# Mutating a nanobody against a NIPSNAP domain protein

The starting design was a nanobody (VHH) of 118 residues, set against the helices and strands of a NIPSNAP domain-containing protein from Bacteroidota. All structures and outcomes here came from computed predictions of the interface, and none was measured.

Target sequence: MYIVRDIFQLKFGMFKEAIAAMRKASKHNLLPSQQFTILSDFTGDAYRLVLESNYSSLAEFEHFLTHGMADPKWQEFYGEFKNYIVSSHREIMKRHDVS

Starting nanobody: QVQLVESGGGLVQAGGSLRLSCAASGSTFRIILMGWYRQAPGKERELVAAISALTGRTYYADSVKGRFTISRDNAKNTVYLQMNSLKPEDTAVYYCAAPGTDAFGLYWGQGTQVTVSS

Predicted structure:
């Protein structure tokens, strides 16, 4: 099980715009439709938006990336979304079963 | 930060071959997937081929299956596109691209021109 977190530092005052863009991307099947969560700070640094997605294998994540690469709507989404963020940081974590 | 640099483009007659290279540098040891796009004049950019660093699995657009072969040299962080049986329709700027493993979005190369004359 792999967890991919995309951590976005939003531009000040752009939270509503960033969320609206994510909703639009979801409607166009540009986000992992089965297993994703969108989070924001309850406490913490403020003005962070987190997209967390889960994959049973790296091959599944790779397939999603290939699908996005082949879809011109993804580039259109990213072209808009990048205007709302200062930076992004991606973490790819492996889940370990310890039972 | 990842940098992608393409090479190997040029002019070739129909039926000929070319080999494109894309060298990746920077924080490249965690690249999962690399691919080639092309954009002909007046057309949208299209994904031509992609290869997984993890599994070796490949993707090809239908228009190039059987003629183009993508491969990777993990030691050199380089991806190759062997283009055989070239047609005038293959004329385009070819771009290397990789999804970021450290950031959202794609890293792009500068592009290399491939021109196939009849």
């Amino acid at each position: 099980m792999y967890i991919v977190r995309d951590i976005f530092q939003l531009k000040f005052g752009m939270f509503k715009e960033a969320i609206a863009a994510m909703r639009k991307a979801s409607k166009h099947n540009l986000l992992p439709s089965q297993q994703f969560t969108i989070l924001s700070d309850f406490t913490g640094d403020a003005y962070r938006l987190v997209l967390e997605s889960n994959y049973s294998s790296l091959a599944e994540f790779e397939h999603f990336l290939t699908h996005g690469m082949a879809d011109p709507k993804w580039q259109e989404f990213y072209g808009e979304f990048k205007n709302y963020i200062v930076s992004s940081h991606r973490e790819i974590m492996k889940r370990h079963d310890v039972s | 930060q990842v940098q992608l640099v393409e090479s190997g483009g040029g002019l070739v007659q129909a039926g000929g071959s070319l080999r494109l290279s894309c060298a990746a540098s920077g924080s490249t040891f965690r690249i999962i997937l690399m691919g080639w796009y092309r954009q002909a004049p007046g057309k949208e950019r299209e994904l031509v081929a992609a290869i997984s660093a993890l599994t070796g699995r490949t993707y090809y657009a239908d228009s190039v299956k059987g003629r183009f072969t993508i491969s990777r040299d993990n030691a050199k962080n380089t991806v190759y596109l062997q283009m055989n049986s070239l047609k005038p329709e293959d004329t385009a700027v070819y771009y290397c691209a990789a999804p970021g493993t450290d950031a959202f979005g794609l890293y792009w190369g500068q592009g290399t021109q491939v021109t196939v004359s009849s």

Numbering is sequential along each chain and follows no antibody scheme. CDR1, CDR2 and the framework residues Tyr37 and Leu47 lay along the target's helical stretch from Leu58 to Ala70. CDR3 reached across to the target's strands, hydrogen bonding to Arg90 and placing its own Phe104 among aromatic side chains. Each mutant was built on and compared with the best design so far, called the reference.

## 1. S52N

Consider S52N, at a CDR2 serine that hydrogen bonded to the target's Glu62. Relative to the starting design, predicted affinity was sharply lowered.

The mutant could not be placed reliably on the target. Asparagine can also donate a hydrogen bond, but its larger amide may not have fitted where the short hydroxyl did.

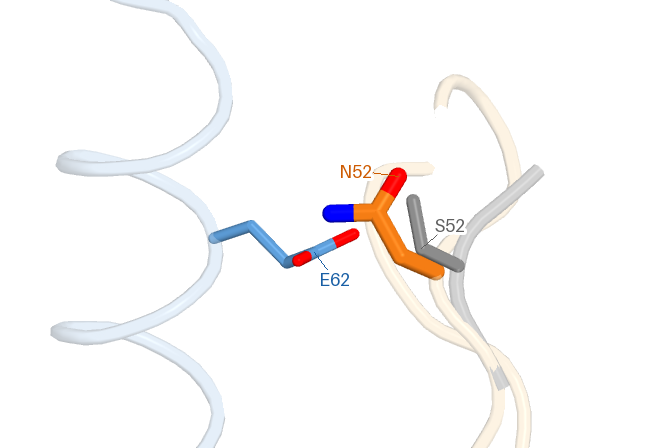
S52N laid onto the earlier design's pose beside target Glu62, with the old side chain gray, the new one orange and target residues blue. In every panel, a dashed line is a polar contact in that particular model; the text counts only contacts that most of the models share.

## 2. F104M

Phe104 in CDR3 rested against the target's Asp6, Phe8, Trp74, Phe77 and Tyr78, with a backbone hydrogen bond to its Ser88. Predicted binding of the F104M mutant was improved, and it became the reference.

Methionine kept these packing partners except Phe77, and its backbone bonded to the target's Tyr78 instead. A flexible hydrophobic chain probably suited this largely aromatic pocket better than a rigid ring.

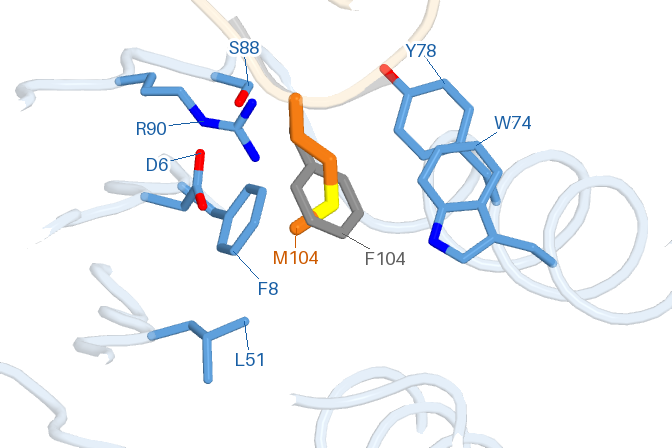
F104M among target Asp6, Phe8, Trp74, Tyr78 and Ser88.

## 3. I32E

Ile32 in CDR1 touched the target's Phe61 and Leu65. When I32E was modelled, it came out behind the reference.

Glutamate formed a salt bridge with the target's Arg90, but the nanobody shifted. Its Leu33 and Tyr37 left the target's Met69, and the Tyr37 hydrogen bond moved to the backbone of target Thr66. In this setting, the charge pair apparently did not repay the lost hydrophobic packing.

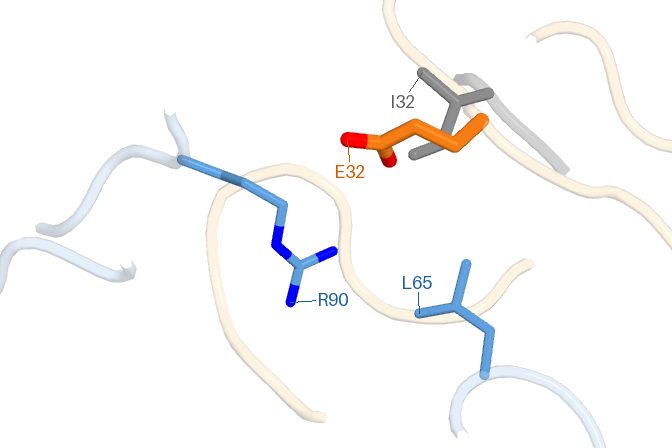
I32E with target Leu65 and Arg90, the old binder laid onto the new pose.

## 4. P99L/T101W

In CDR3, Pro99 lay against the target's Leu65 and Met69, and Thr101 against its Ile92. Following P99L/T101W, the complex was predicted to be less stable.

Leucine kept proline's partners, while tryptophan added the target's Leu58 and Phe61. However, the nanobody's Ile32 lost that same Phe61, and Met104 lost its bond to target Tyr78. The added bulk may have displaced useful contacts, though neither mutation could be blamed separately.

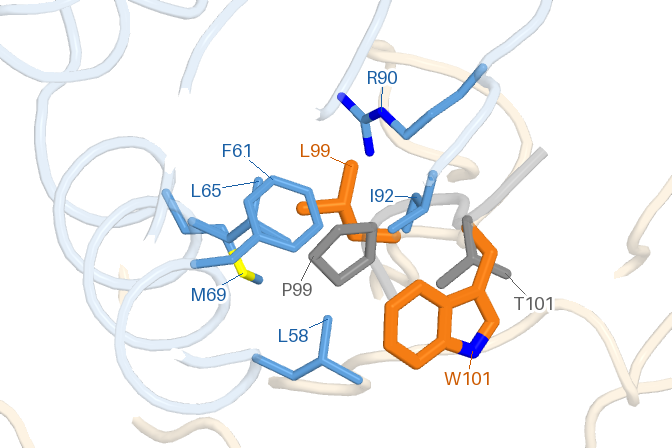
P99L/T101W with target Leu58, Phe61, Leu65, Met69 and Ile92.

## 5. Y59S/G105R

Consider Y59S/G105R. Tyr59 in CDR2 covered the target's Thr66 and Ala70, while Gly105 in CDR3 only grazed its Trp74 and Tyr78. Computed affinity fell below that of the reference.

Arginine packed against and hydrogen bonded to the target's Tyr78, but serine found no lasting partner. The nanobody also moved, taking Leu33 and Tyr37 off target Met69. Losing the tyrosine ring may have outweighed the new bond, but the two effects were not separated.

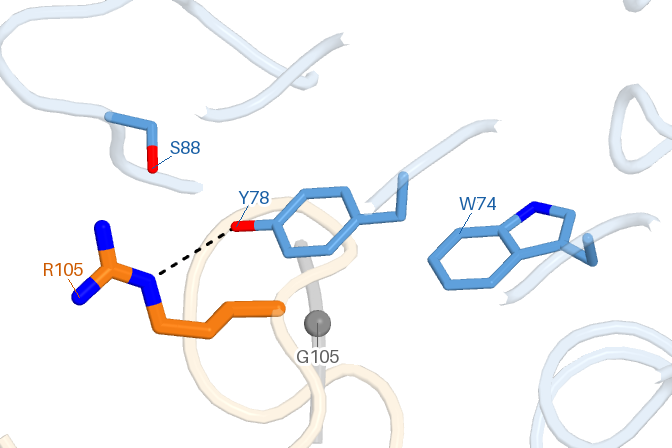
G105R with target Trp74, Tyr78 and Ser88.

## 6. A97P

Ala97, at the base of CDR3, made only glancing contact with the target's Met69. In the prediction, binding of the A97P mutant was severely impaired.

Proline made no persistent contact, and the nanobody again slid so that Leu33 and Tyr37 lost target Met69. Because alanine had touched so little, the damage was probably indirect: proline restricts the backbone and lacks an amide hydrogen, which could have disturbed the loop's footing.

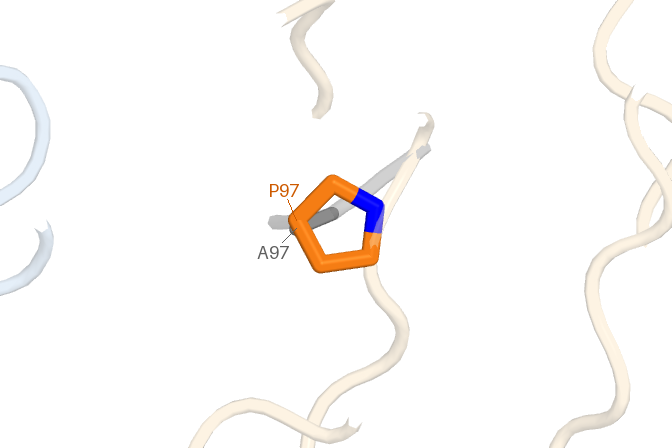
A97P, with no target residue close enough to be drawn.

## 7. M104Q

Met104 sat among the target's Asp6, Phe8, Trp74 and Tyr78. Once modelled, M104Q ranked far behind the reference.

No dependable binding arrangement emerged. Glutamine resembles methionine in length and flexibility but ends in a polar amide, which is costly to bury. Since phenylalanine and methionine had both been accommodated, hydrophobic character seemed to be the pocket's main requirement.

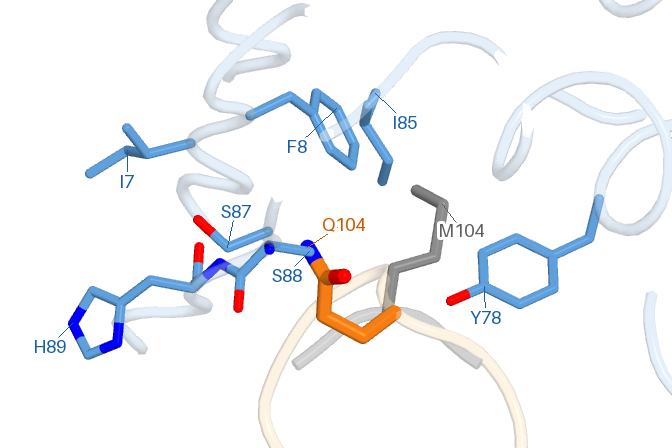
M104Q laid onto the earlier design's pose near target Phe8, Tyr78 and Ser88.

## 8. S52R

Ser52 both touched and hydrogen bonded to the target's Glu62. Following S52R, the modelled complex was much less stable.

Arginine might in principle have paired with the glutamate, yet the mutant's position on the target was left uncertain. As with asparagine, the likeliest obstacle was a lack of room, which a complementary charge could not overcome.

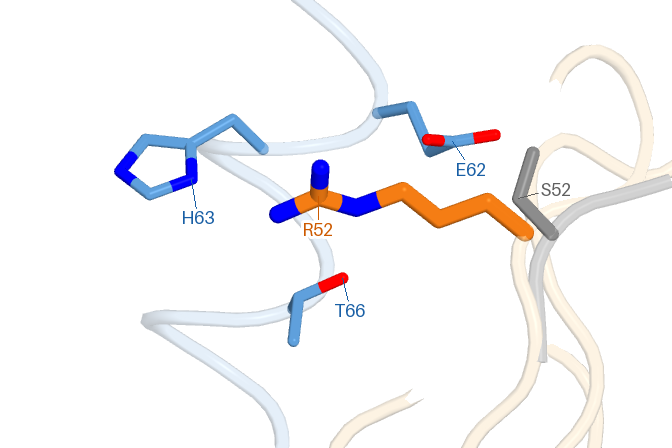
S52R laid onto the earlier design's pose near target Glu62, His63 and Thr66.

## 9. L33F/S52D

Consider L33F/S52D, which altered the CDR1 leucine lying on the target's Leu65, Thr66 and Met69 together with the serine bonded to its Glu62. Predicted affinity dropped steeply.

The prediction offered no trustworthy complex. Phenylalanine could have crowded the helix, and aspartate could have repelled the glutamate, but this mutant alone could not distinguish the two.

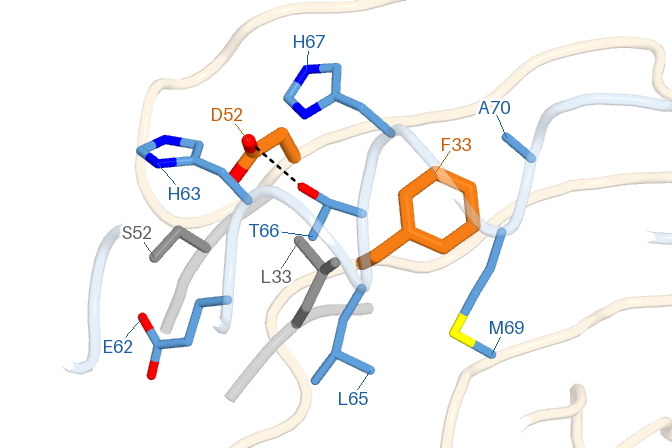
L33F/S52D with target Glu62, Leu65, Thr66 and Met69.

## 10. S52D

S52D alone replaced the hydroxyl bonded to the target's Glu62, leaving the nanobody's Leu33 intact. Its computed binding was greatly impaired.

Again there was no reliable placement. Aspartate was thus sufficient to explain the preceding result, and the effect of L33F remained unknown. Neutral, positive and negative replacements had all fared badly, suggesting that this position needed serine's small size as well as its hydrogen bond.

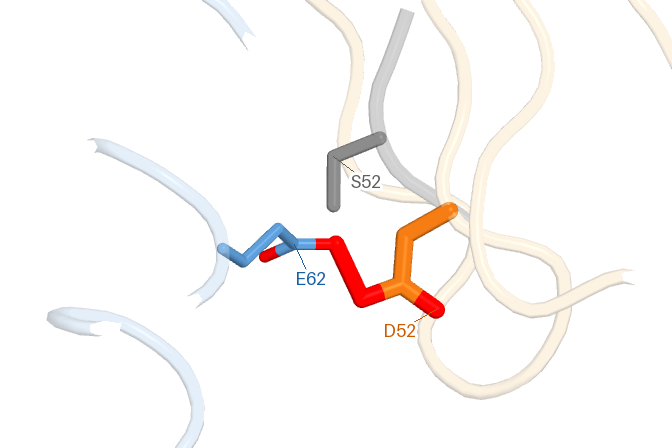
S52D beside target Glu62.

## 11. A103P

Ala103 in CDR3 lightly brushed the target's Asp6, Ser88, His89 and Arg90. The A103P model finished well behind the reference.

It yielded no convincing arrangement of the two proteins. This part of the loop ran beside a target strand, and proline's ring probably prevented the backbone shape needed there.

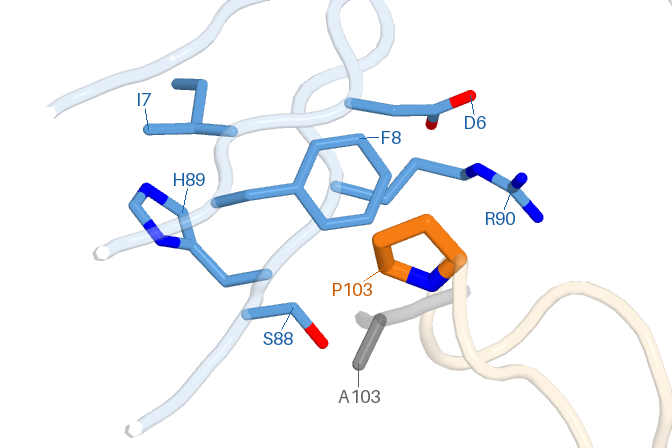
A103P with target Asp6, Ser88, His89 and Arg90.

## 12. P99A

Pro99 contacted the target's Leu65 and Met69. Following P99A, the complex was computed to be more stable, and this mutant became the reference, retaining F104M.

Alanine touched only Leu65, and the nanobody repositioned. Its Ile32 exchanged target Leu65 for Ile92, while Tyr37 bonded to the backbone of target Thr66 and packed against Ala70. A smaller, less constrained residue may have let CDR3 settle better. Leu33 and Tyr37 gave up contacts with target Met69, as in several poorer mutants, so that loss alone did not decide the outcome.

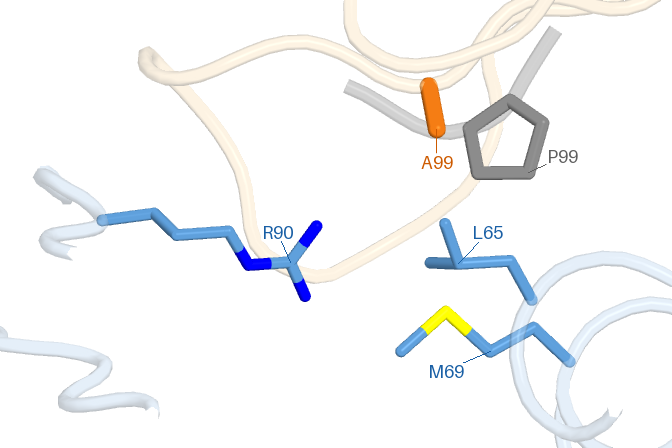
P99A with target Leu65, Met69 and Arg90.

## 13. G105S/L106P

Consider G105S/L106P in CDR3. The Gly105 backbone now bonded to the target's Tyr78, and Leu106 lay on its Met69 and Ala70. Modelled affinity was lowered relative to the reference.

Serine scarcely reached Tyr78, and proline kept only Met69. Other nanobody residues gained contact with target Met69, but Leu54 lost target Phe61 and Ile92. Both mutations restrict the backbone, so either could have bent the loop unfavorably.

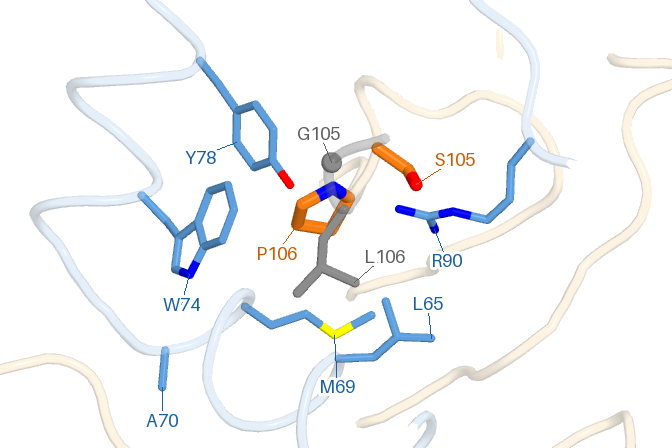
G105S/L106P with target Met69, Ala70, Trp74 and Tyr78.

## 14. I32E

I32E was tried again, now in the presence of P99A, where Ile32 rested against the target's Arg90 and Ile92. Predicted binding was improved, and the mutation joined F104M and P99A in the reference.

Glutamate formed a salt bridge with target Arg90 while packing against it and Phe61. The backbones of the nanobody's Gly100 and Ala103 gained bonds to Arg90, although Met104 and Gly105 lost backbone bonds to the target. P99A had apparently already brought position 32 beside the arginine, so the charge pair no longer required the shift seen in mutant 3.

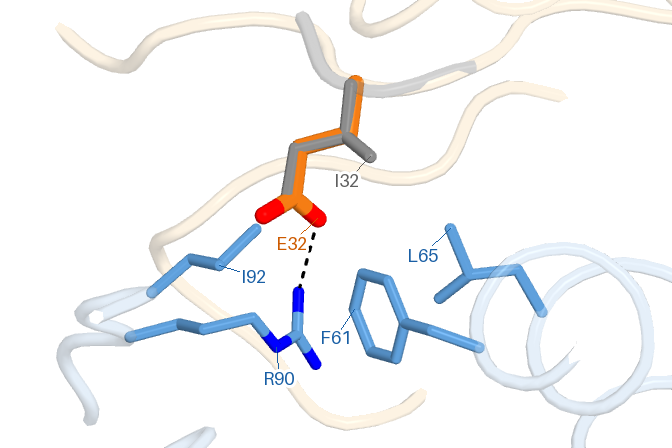
I32E with target Phe61, Leu65, Arg90 and Ile92.

## 15. L106V

Leu106 packed against the target's Met69 and Ala70. When L106V was modelled, it fell far behind the reference.

Valine kept Met69 and traded Ala70 for the target's Trp74. Farther away, Glu32 lost its packing on target Phe61 and Arg90, and Gly100 lost its bond to that arginine. The shorter side chain, branched close to the backbone, may have pulled the whole loop out of position.

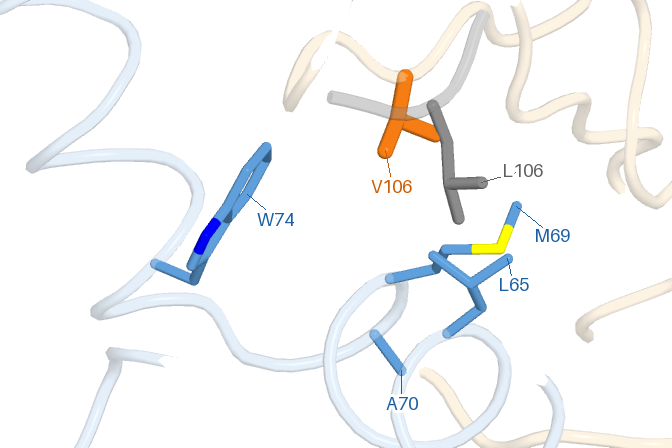
L106V with target Leu65, Met69, Ala70 and Trp74.

## 16. T101I

Thr101 shared a backbone-to-backbone hydrogen bond with the target's Arg90. Following T101I, the predicted complex was far less stable.

Isoleucine held no steady contact. The nanobody's Ala103 moved toward target Asp6, Phe8 and Ser88, while the Gly100 bond and Glu32 packing at target Arg90 disappeared. A larger, nonpolar side chain probably upset the loop's alignment with the strand, a reading also compatible with the earlier tryptophan double mutant.

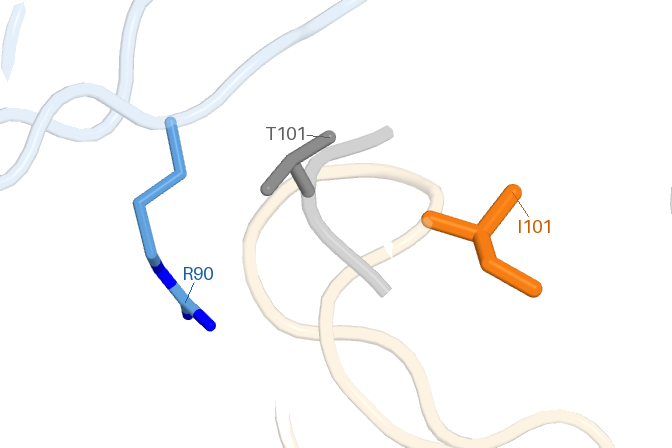
T101I beside target Arg90.

## 17. G100A/A103S

Consider G100A/A103S. Both original residues bonded to the target's Arg90 through their backbones, and Ala103 also touched its Tyr78. Predicted affinity was raised, and both mutations were carried into the reference.

The backbone bonds persisted, while position 103 no longer packed on target Tyr78. These contacts did not explain the gain. Alanine may have steadied the loop, or serine may have suited its polar surroundings, but neither was tested alone.

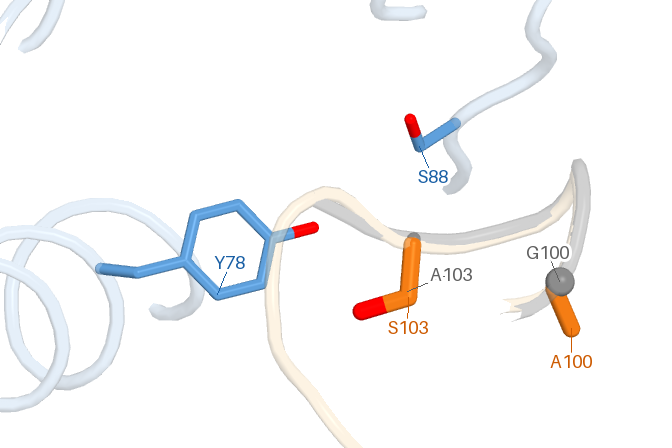
G100A/A103S with target Tyr78 and Ser88.

## 18. S103P

Ser103 hydrogen bonded through its backbone to the target's Arg90. In the computed complex, binding of the S103P mutant was heavily impaired.

Proline pressed against the target's Asp6, Phe8, Ser88, His89 and Arg90, but the hydrogen bond was gone. Met104 also lost target Asp6 and Leu51, and Glu32 its packing on Arg90. As with A103P, the ring probably distorted the loop at a cost that extra contact could not repay.

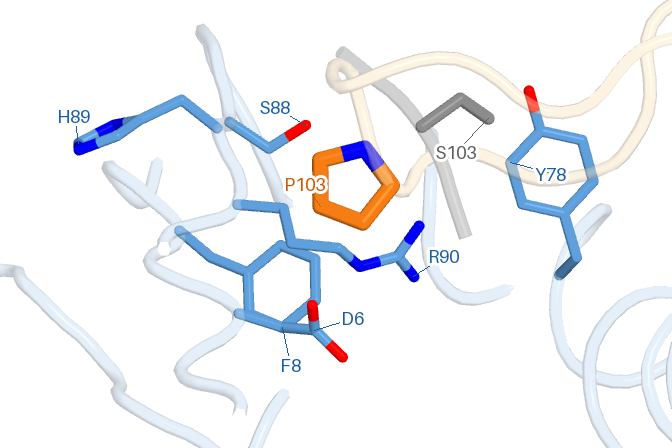
S103P with target Asp6, Phe8, Ser88, His89 and Arg90.

## The final design

Mutant 17 was the best overall, carrying I32E, P99A, G100A, A103S and F104M. Its interface was modelled with confidence, and it was predicted to bind far better than the starting design.

Final nanobody: QVQLVESGGGLVQAGGSLRLSCAASGSTFRIELMGWYRQAPGKERELVAAISALTGRTYYADSVKGRFTISRDNAKNTVYLQMNSLKPEDTAVYYCAAAATDSMGLYWGQGTQVTVSS

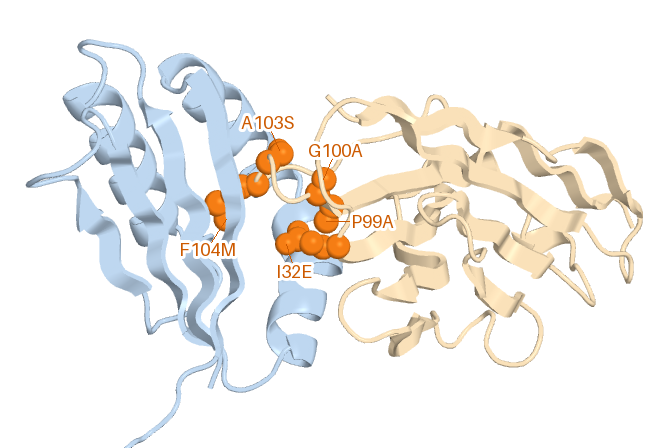
The whole final complex, with the target pale blue, the nanobody pale orange and side chains that differ from the start shown as orange spheres.

## What the target wanted from a binder

The predictions favored a flexible hydrophobic side chain at nanobody position 104, where methionine finally met the target's Asp6, Phe8, Leu51, Phe64, Trp74 and Tyr78. Around the target's Arg90, they favored backbone hydrogen bonds from modestly sized residues, Ala100, Thr101 and Ser103, together with a salt bridge from Glu32. That glutamate helped only once alanine occupied position 99.

The target's Glu62 was best served by the small Ser52, joined in the final model by polar contacts from the nanobody's Thr55, Arg57 and Tyr59. Leu33, Tyr37, Leu54 and Leu106 supplied packing along the target's helical surface.

The predictions argued against larger residues at nanobody position 52, a polar amide at 104, isoleucine at 101, valine at 106 and proline at 97 or 103. Added contacts tended not to help when they came at the expense of CDR3's fit against the target's Arg90 and aromatic pocket.